Target, a DUF2190 family protein from unclassified Candidatus Hydrogenedentes: MAFGAMGGPISGLIITCKTPDTGTVALEAGDAVKLTGDYEISNAFAEGDRVFGEAMADCAENGAAVPVRVRGVCVFRYSGTAPAVDGVSGVTPSTEAGRVLVADTSAARGLAVKVNPEAGTVEVLL

Starting nanobody, numbered sequentially along the chain: EVQLVESGGGLVQAGGSLRLSCVASGISISTRDMAWYRQPPGNERDWVATILIDGTFYADSVKGRFTVSRDNAKNTLYLQMNSLEPEDTATYYCWDFRTKIWGQGTLVTVSS

Co-folded model of the target and the binder:
């Protein structure tokens, strides 16, 4: 009998999104992204943005297709000091591209379910 | 502790094929989203492919030539590389989305 780790994705919803037609694109797998238009996503957050999903591929090209996990357990890199799972907090964008903060504000999305301090990541059910 | 160990690299002529292996320990590969990356000499790592529990995705440069698969009984991820080109020369790495852990890499050299 093999032991598995707690949690992790069993399944999720992946949709094809696109990068913006203009500007700098520097997307990495595992980045949090926002929705900026019809299936358009970006990891460059501004105040008031919300997390839409997790990029499942790197991409540096404009107008290019990228798979994005929008439901299920995502694994995001967080900014700052390690947060804690409190049963109520989700994530909001960080000022660092593609990263998140654990928060319990109205702008937060999902529910944080595990923090991995050594990896600098939080697992979030969207 | 999670470890990923790549193997199967080597020298191959253009138009040839290789199959790379990534043997995992400390996790069950059957339940993991994983990816292959490659690092050409003197360049940054490039994404090659992602394998999810229920889907696979490929970089445009390898689509139709490379296939990712897994063998749950051997806890091993594979990358089948066909119709190899000199531009495919790189060190190939597997990567686990959850832990963000890399393997040590395996070198593939494609001669013209």
């Amino acid at each position: 009998m093999a032991f598995g780790a707690m949690g992790g994705p069993i399944s999720g919803l992946i949709i094809t999104c696109k990068t913006p037609d203009t500007g700098t694109v520097a997307l990495e797998a595992g980045d949090a992204v926002k929705l900026t238009g019809d299936y358009e996503i970006s990891n460059a957050f501004a105040e008031g943005d919300r997390v839409f999903g997790e990029a499942m591929a790197d991409c540096a090209e404009n107008g290019a297709a990228v798979p994005v996990r929008v439901r299920g357990v995502c694994v995001f890199r967080y900014s700052g000091t390690a947060p804690a799972v409190d049963g109520v907090s989700g994530v909001t964008p960080s000022t660092e591209a593609g990263r998140v903060l654990v928060a319990d504000t109205s702008a937060a999305r999902g529910l944080a379910v595990k923090v991995n301090p050594e990896a600098g990541t939080v697992e979030v059910l969207l | 502790e999670v470890q990923l160990v790549e193997s199967g690299g080597g020298l191959v002529q253009a138009g040839g094929s290789l199959r790379l292996s990534c043997v995992a320990s400390g996790i069950s590969i059957s339940t993991r989203d994983m990816a292959w990356y490659r690092q050409p000499p003197g360049n940054e790592r490039d994404w090659v492919a992602t394998i999810l529990i229920d889907g696979t995705f490929y970089a445009d440069s390898v689509k139709g030539r490379f296939t990712v698969s897994r063998d749950n009984a051997k806890n091993t991820l594979y990358l089948q590389m066909n119709s190899l080109e000199p531009e495919d020369t790189a060190t190939y790495y597997c990567w686990d989305f959850r832990t963000k852990i890399w393997g040590q890499g395996t070198l593939v050299t494609v001669s013209s």

All structures and binding effects described here came from computation, not measurement.

Trial 1 made the binder mutations Asp54→Gln in CDR2 and Phe97→Ser in CDR3. Asp54 had only grazed target Ser11 and Gly12, while Phe97 had packed against target Ala29 and Met56. The mutant was expected to bind less avidly than the baseline, the starting design. It could not be placed confidently on the target. Serine probably left a nonpolar patch uncovered, though the change at 54 may have contributed.

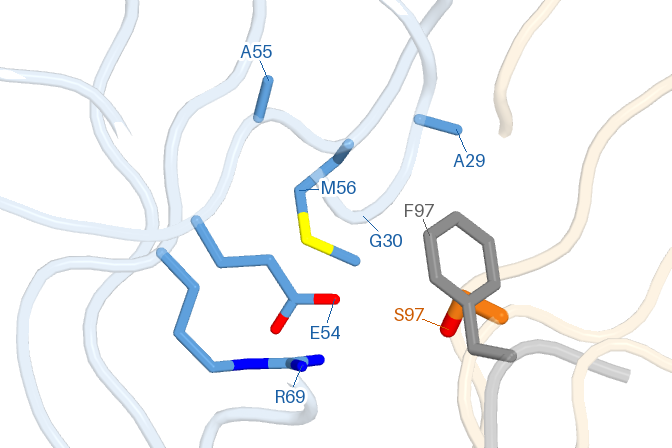
Phe97→Ser near target Ala29 and Met56, with the old side chain gray, the new one orange and target residues blue. Only one of the repeated predictions is pictured each time, with dashes for its possible hydrogen bonds; some don't hold up in repeat predictions, and the text doesn't count them.

Trial 2 combined Phe97→Leu with Arg98→Tyr. Next to the packed Phe97 ring, Arg98 had hydrogen-bonded to the target backbone at Met6 and Gly7, lain against Gly7 and Gly8, and formed a salt bridge with Glu123, close to the like-charged Lys114. The predicted affinity trailed the baseline's, and no reliable pose emerged. Tyrosine could not keep the salt bridge, and leucine offered less packing surface, so either might have mattered.

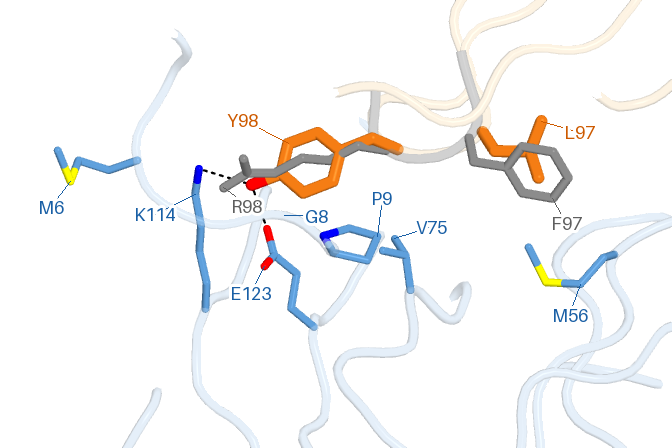
Arg98→Tyr and Phe97→Leu with target Met6, Gly8, Met56, Lys114 and Glu123.

Trial 3 paired Arg98→Val, at the same salt-bridging position, with Lys100→Arg. Lys100 had hydrogen-bonded to the backbone of target Val75 and packed on Thr121, near the positive Arg77. The prediction was that these mutations greatly strengthened binding, and they entered the baseline. Val98 made a backbone hydrogen bond to target Thr121, while Arg100 kept the lysine's contacts and added packing on Arg77. Valine favors an extended backbone and may have settled CDR3 against the target's strand, also removing a charge near Lys114. The gain could not be assigned to either mutation alone.

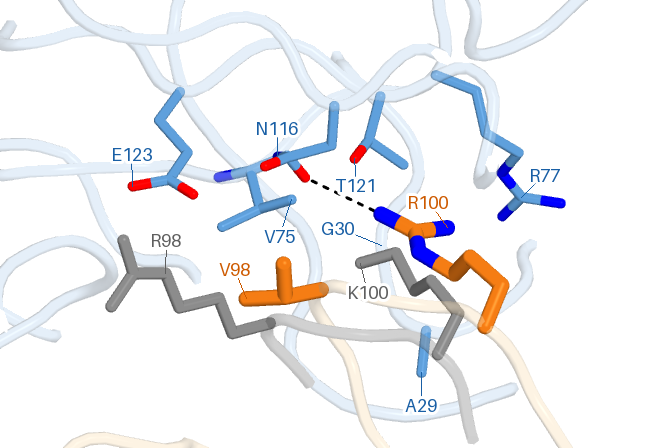
Arg98→Val and Lys100→Arg with target Val75, Arg77, Thr121 and Glu123.

Trial 4 tested Ser30→Thr in CDR1 and Thr99→Val in CDR3. Ser30 had no persistent target contact, and Thr99 only brushed target Ala119. When these were introduced, the modelled complex was much weaker than the baseline. Thr30 still made no lasting contact and Val99 still brushed Ala119, so the contacts did not explain the loss.

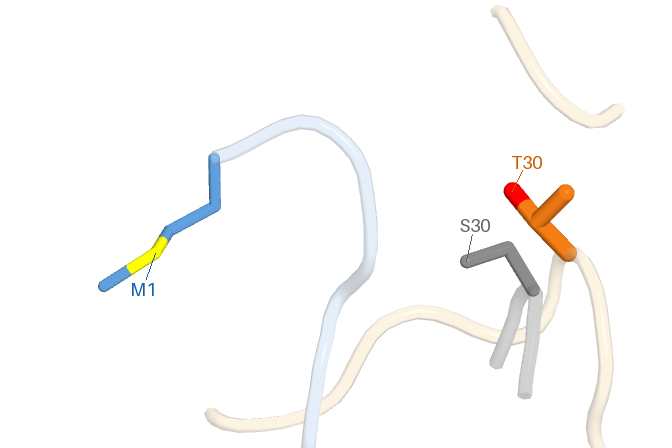
Ser30→Thr with target Met1.

Trial 5 made Thr31→Gln and Met34→Phe in CDR1. Thr31 had skimmed target Ala5, Gly7, Gly8 and Pro9, while Met34 had no regular contact with the target. This binder was expected to bind more avidly than the baseline, and replaced it. Gln31 packed on target Ile10, perhaps because the longer side chain reached the loop more easily. Phe34 stayed out of the interface, so any contribution from it was presumably indirect.

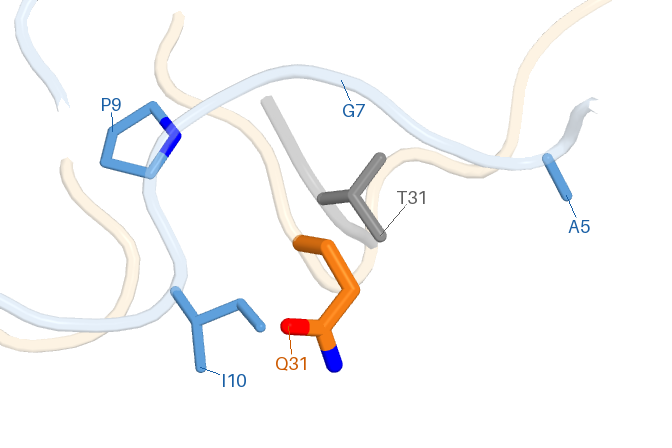
Thr31→Gln with target Ala5, Gly7, Pro9 and Ile10.

Trial 6 combined Phe57→Tyr in CDR2 with Phe97→Leu. Phe57 had rested on target Ile14 and Pro67, and Phe97 by now covered target Ala29, Gly30 and Met56. The computed affinity fell far below the baseline's. Tyr57 kept Pro67 but lost Ile14, and Leu97 made only glancing contact with target Met56 and Val75. Both nonpolar patches seemed to suit phenylalanine: the added hydroxyl may have shifted the ring at 57, and leucine lacked a broad, flat face at 97.

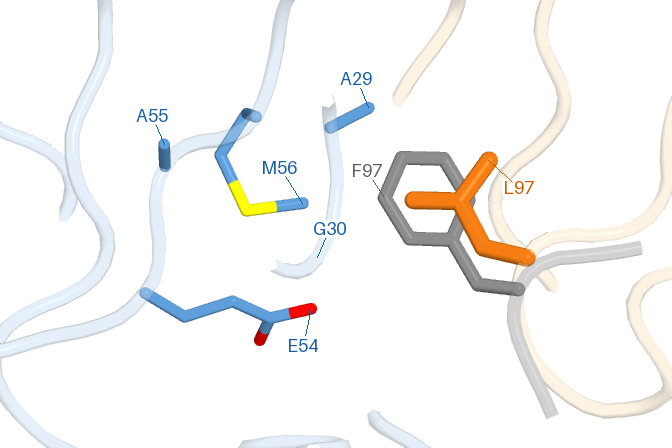
Phe97→Leu with target Ala29, Gly30 and Met56.

Trial 7 introduced Leu52→Ala in CDR2 and Thr99→Ser. Leu52 had packed on target Ile14, and Thr99 had lightly touched target Ala119. The prediction was a large gain in binding, and both mutations were carried forward. Ala52 only grazed target Ile14, Met56 and Arg69, and Ser99 touched Ala119 as lightly as before. Elsewhere, binder Asp33 and Thr50 gained packing on target Met56, and binder Ile53 on target Ser11. Trimming the leucine may have let its neighbors sit closer, although a role for Ser99 was not excluded.

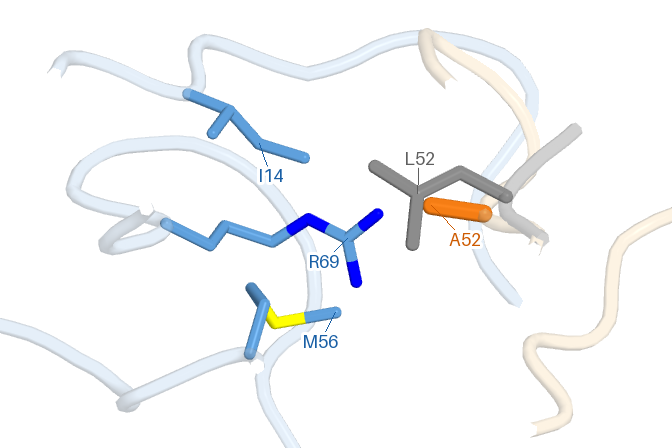
Leu52→Ala with target Ile14, Met56 and Arg69.

Trial 8 made Ser28→Asp in CDR1 and Asp54→Lys. Ser28 had only a faint contact with target Ala5. Asp54, peripheral at the start, now hydrogen-bonded to the backbone of target Gly12, packed on Gly12 and Ile14, and formed a salt bridge with Arg69. With these mutations, the modelled complex was far weaker than the baseline and had no dependable pose. Reversing the charge beside Arg69 was the likelier cause, since it would turn attraction into repulsion.

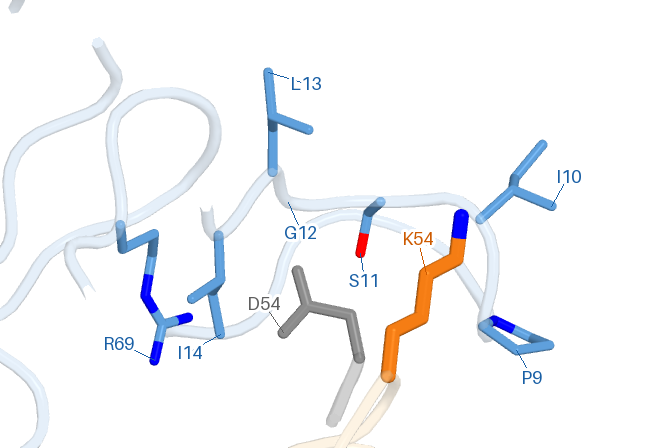
Asp54→Lys with target Gly12, Ile14 and Arg69.

Trial 9 paired Gln31→Lys with Asp33→Leu in CDR1. In this baseline Gln31 lay against target Pro9, while Asp33 packed on target Met56 and also formed a salt bridge with Arg69. The mutant was expected to bind much less avidly than the baseline, and its position on the target was uncertain. Leucine could not pair with Arg69, and the added lysine may have made the binder less hospitable to that positive charge.

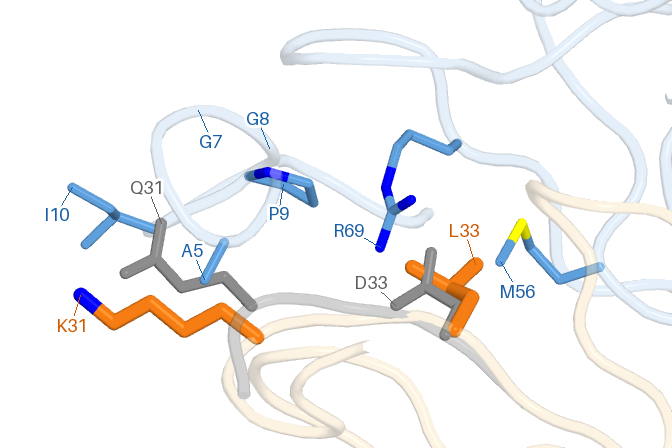
Asp33→Leu and Gln31→Lys, laid onto the baseline pose, with target Pro9, Met56 and Arg69.

Trial 10 tested Thr50→Val and Asp54→Gln in CDR2. Thr50 had packed on target Met56 and hydrogen-bonded to its backbone, and Asp54 had engaged target Gly12, Ile14 and Arg69. The predicted affinity lagged far behind the baseline's, with no convincing pose. Valine has threonine's shape without its hydroxyl, and glutamine is polar but uncharged, so the pair probably cost both a hydrogen bond and a salt bridge.

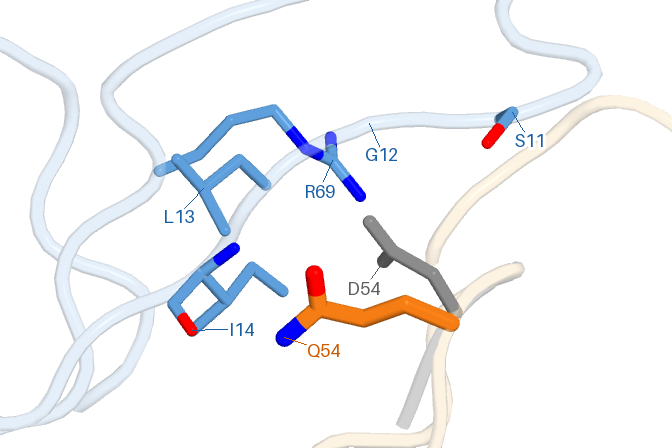
Asp54→Gln, laid onto the baseline pose, with target Gly12, Ile14 and Arg69.

Trial 11 combined Phe57→Val with Phe97→Ser. The first ring had covered target Ile14 and Pro67, and the second target Ala29, Gly30 and Met56. The calculation indicated that these mutations sharply weakened binding, and the baseline stood. No trustworthy pose was found. Both replacements were probably too short to cover the nonpolar surfaces that the rings had buried.

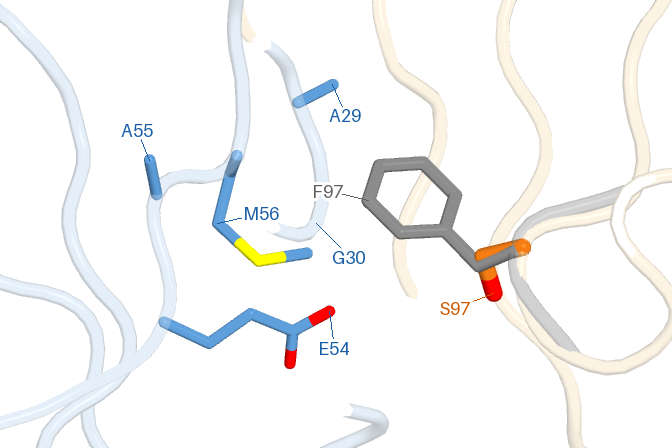
Phe97→Ser, laid onto the baseline pose, with target Ala29, Gly30 and Met56.

Trial 12 made Thr50→Asp and Asp54→Phe. Thr50 had bonded to the backbone of target Met56, and Asp54 had paired with target Arg69. When these were introduced, the modelled complex was much weaker than the baseline and its geometry was unresolved. An acid at 50 apparently could not stand in for the one at 54. It would bury a charge beside Met56, while phenylalanine would put bulk where a small polar group had fitted.

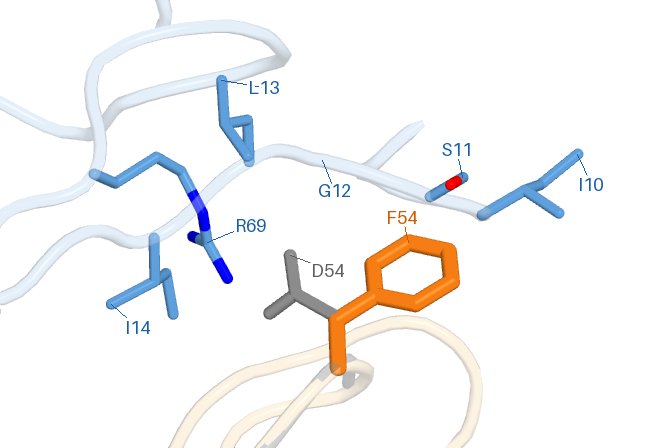
Asp54→Phe, laid onto the baseline pose, with target Gly12, Ile14 and Arg69.

Trial 13 introduced Asp33→Phe and Asp54→Val. Both aspartates had formed salt bridges with target Arg69, with Asp33 also resting on target Met56 and Asp54 on target Gly12 and Ile14. This binder was expected to bind far less avidly than the baseline, and it did not dock consistently. Arg69 would have faced nonpolar side chains with no compensating charge, a cost that extra packing was unlikely to repay.

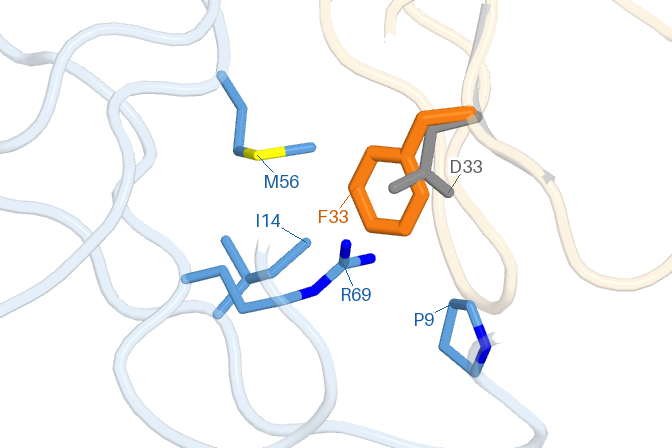
Asp33→Phe, laid onto the baseline pose, with target Met56 and Arg69.

Trial 14 paired Thr50→Trp with Phe57→His. Thr50 had sat against target Met56, and Phe57 against target Ile14 and Pro67. The computed affinity was far short of the baseline's, and no pose could be trusted. Tryptophan was probably too large for the space at Met56, and the smaller, more polar histidine may have matched the Ile14 patch poorly.

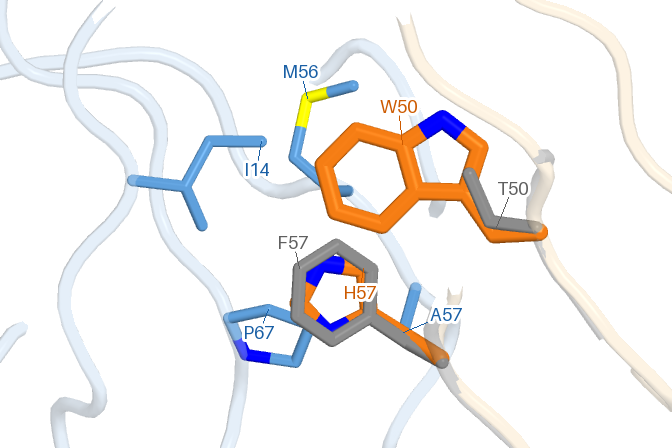
Thr50→Trp and Phe57→His, laid onto the baseline pose, with target Ile14, Met56 and Pro67.

Trial 15 tested Thr50→Phe and Val98→Phe. Thr50 had hydrogen-bonded to the backbone of target Met56, and Val98 had used its own backbone to bond with target Thr121. The prediction was that binding weakened greatly relative to the baseline. The binder had no well-defined placement. A ring at 50 would lose the hydrogen bond and probably crowd Met56. Phe98 could in principle keep a backbone bond, so its share of the loss was unclear.

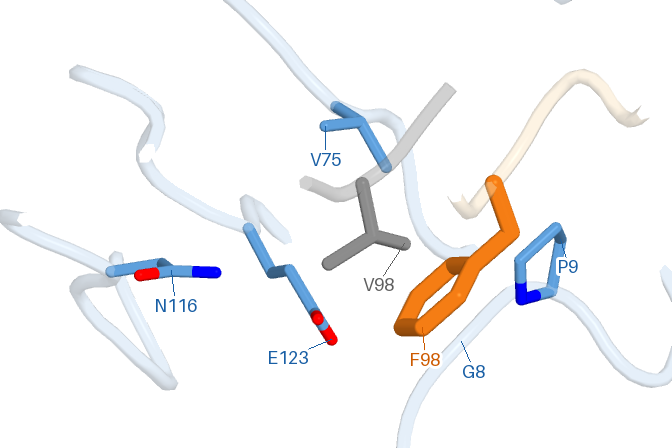
Val98→Phe with target Gly8, Pro9, Val75, Asn116 and Glu123.

Trial 16 made Ser28→Ala and Asp54→Pro. Ser28 had brushed target Ala5, and Asp54 had held target Gly12, Ile14 and Arg69. With these in place, the modelled complex was weaker than the baseline. Ala28 still brushed Ala5. Pro54 kept the packing on Gly12 and Ile14 but lost the hydrogen bond and salt bridge, and binder Ile53 no longer packed on target Ser11. Proline seemed to fit the site in shape while lacking aspartate's polar interactions.

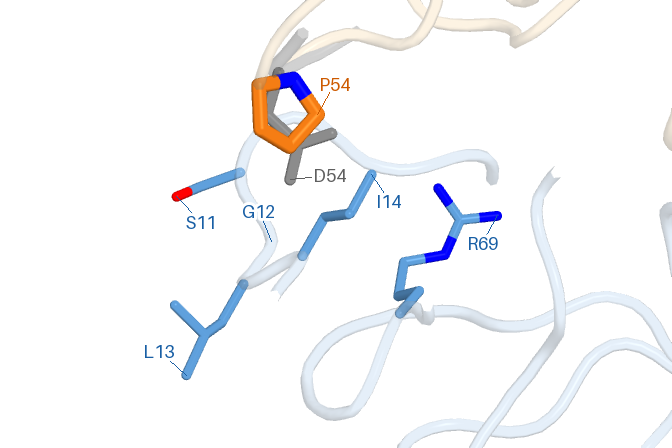
Asp54→Pro with target Ser11, Gly12, Ile14 and Arg69.

Trial 17 combined Asp54→Ser with Phe97→Leu. Asp54 had paired with target Arg69 and bonded to Gly12, and Phe97 had lain across target Ala29, Gly30 and Met56. The mutant was expected to bind much less avidly than the baseline, and it yielded no credible pose. Serine was small and polar but could not supply the charge, and leucine may again have covered too little of its patch.

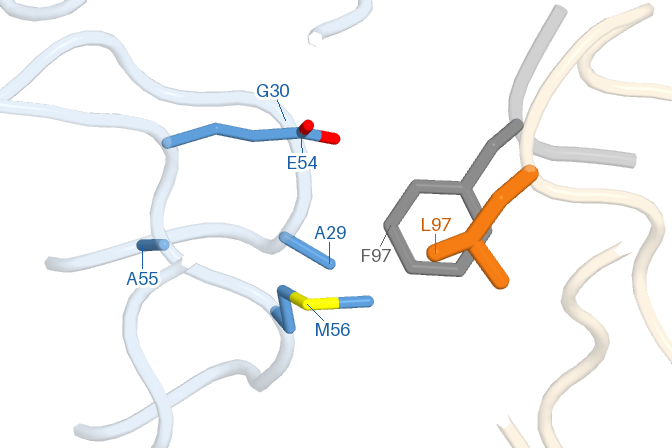
Phe97→Leu with target Ala29, Gly30 and Met56.

Trial 18 introduced Val98→Gly and Arg100→Lys. Val98 had made its backbone bond to target Thr121, while Arg100 had packed on Thr121 and hydrogen-bonded to the backbone of target Val75. The predicted affinity trailed the baseline's. Gly98 only skimmed target Val75, Asn116 and Thr121. Lys100 packed on target Arg77 and Thr121 without the Val75 bond, and binder Phe97 slipped off target Gly30. Because lysine had made that bond in the starting design, glycine's flexibility may have loosened the whole CDR3 segment.

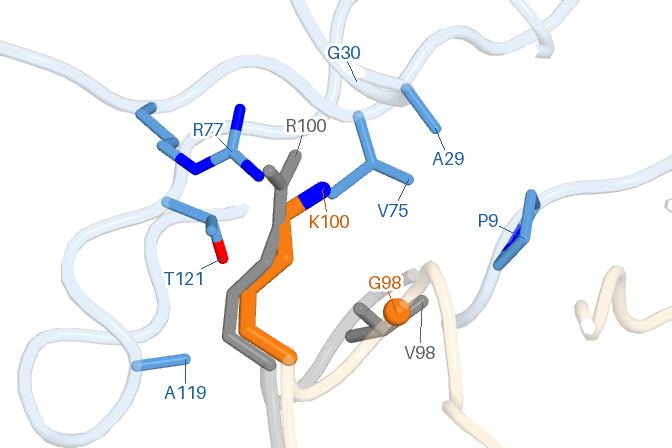
Arg100→Lys and Val98→Gly with target Gly30, Val75, Arg77 and Thr121.

Trial 19 paired Ser28→Pro with Phe97→Ala. Ser28 had been at the fringe, by target Ala5, and Phe97 had packed on target Ala29, Gly30 and Met56. The calculation pointed to much weaker binding than the baseline, with no reliable pose. Alanine would leave most of that patch bare, and proline may also have bent CDR1.

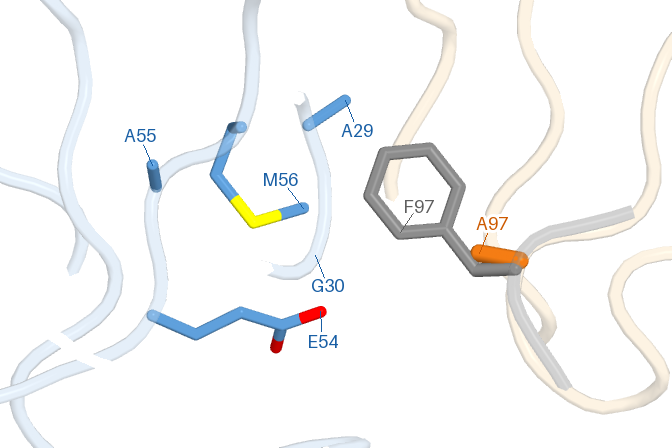
Phe97→Ala, laid onto the baseline pose, with target Ala29, Gly30 and Met56.

The best design was the one from trial 7, carrying Thr31→Gln, Met34→Phe, Leu52→Ala, Arg98→Val, Thr99→Ser and Lys100→Arg. It was predicted to bind far more tightly than the starting nanobody, through a confidently modelled interface.

Final sequence: EVQLVESGGGLVQAGGSLRLSCVASGISISQRDFAWYRQPPGNERDWVATIAIDGTFYADSVKGRFTVSRDNAKNTLYLQMNSLEPEDTATYYCWDFVSRIWGQGTLVTVSS

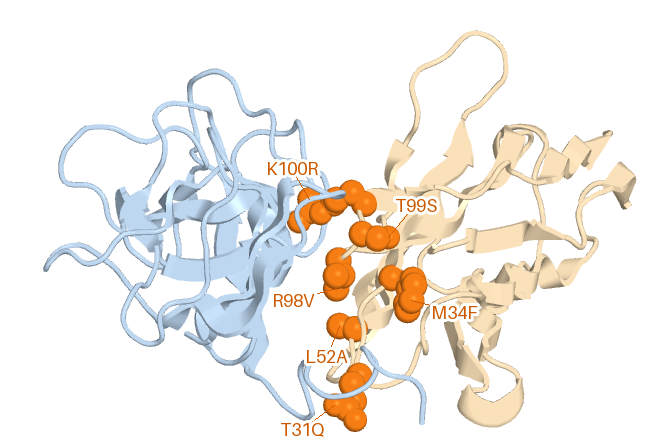
The whole final complex, with the target pale blue, the binder pale orange and the side chains that differ from the start as orange spheres.

Every trial changed a pair of residues, so preferences at single positions remained inferences. The predictions favored aspartates at binder positions 33 and 54 to pair with target Arg69. They favored phenylalanine at 57, against target Ile14 and Pro67, and at 97, over target Ala29, Gly30 and Met56. Position 50 appeared to need threonine's small size and hydroxyl for the backbone of target Met56, with a small residue at 52 leaving room nearby. In CDR3, Val98 and Arg100 together were favored for hydrogen bonds to target Thr121 and Val75.

Around these, binder Gln31 and Ile53 packed on the target loop from Pro9 to Ser11. Framework Tyr37 and Trp47 met target Asp58, and CDR3 Trp95 met target Ala29, though these three and Ile53 were never varied. The predictions argued against neutralizing or reversing the charges facing Arg69, shrinking either phenylalanine or making it more polar, putting bulk or charge at 50, and placing glycine or an aromatic ring at 98.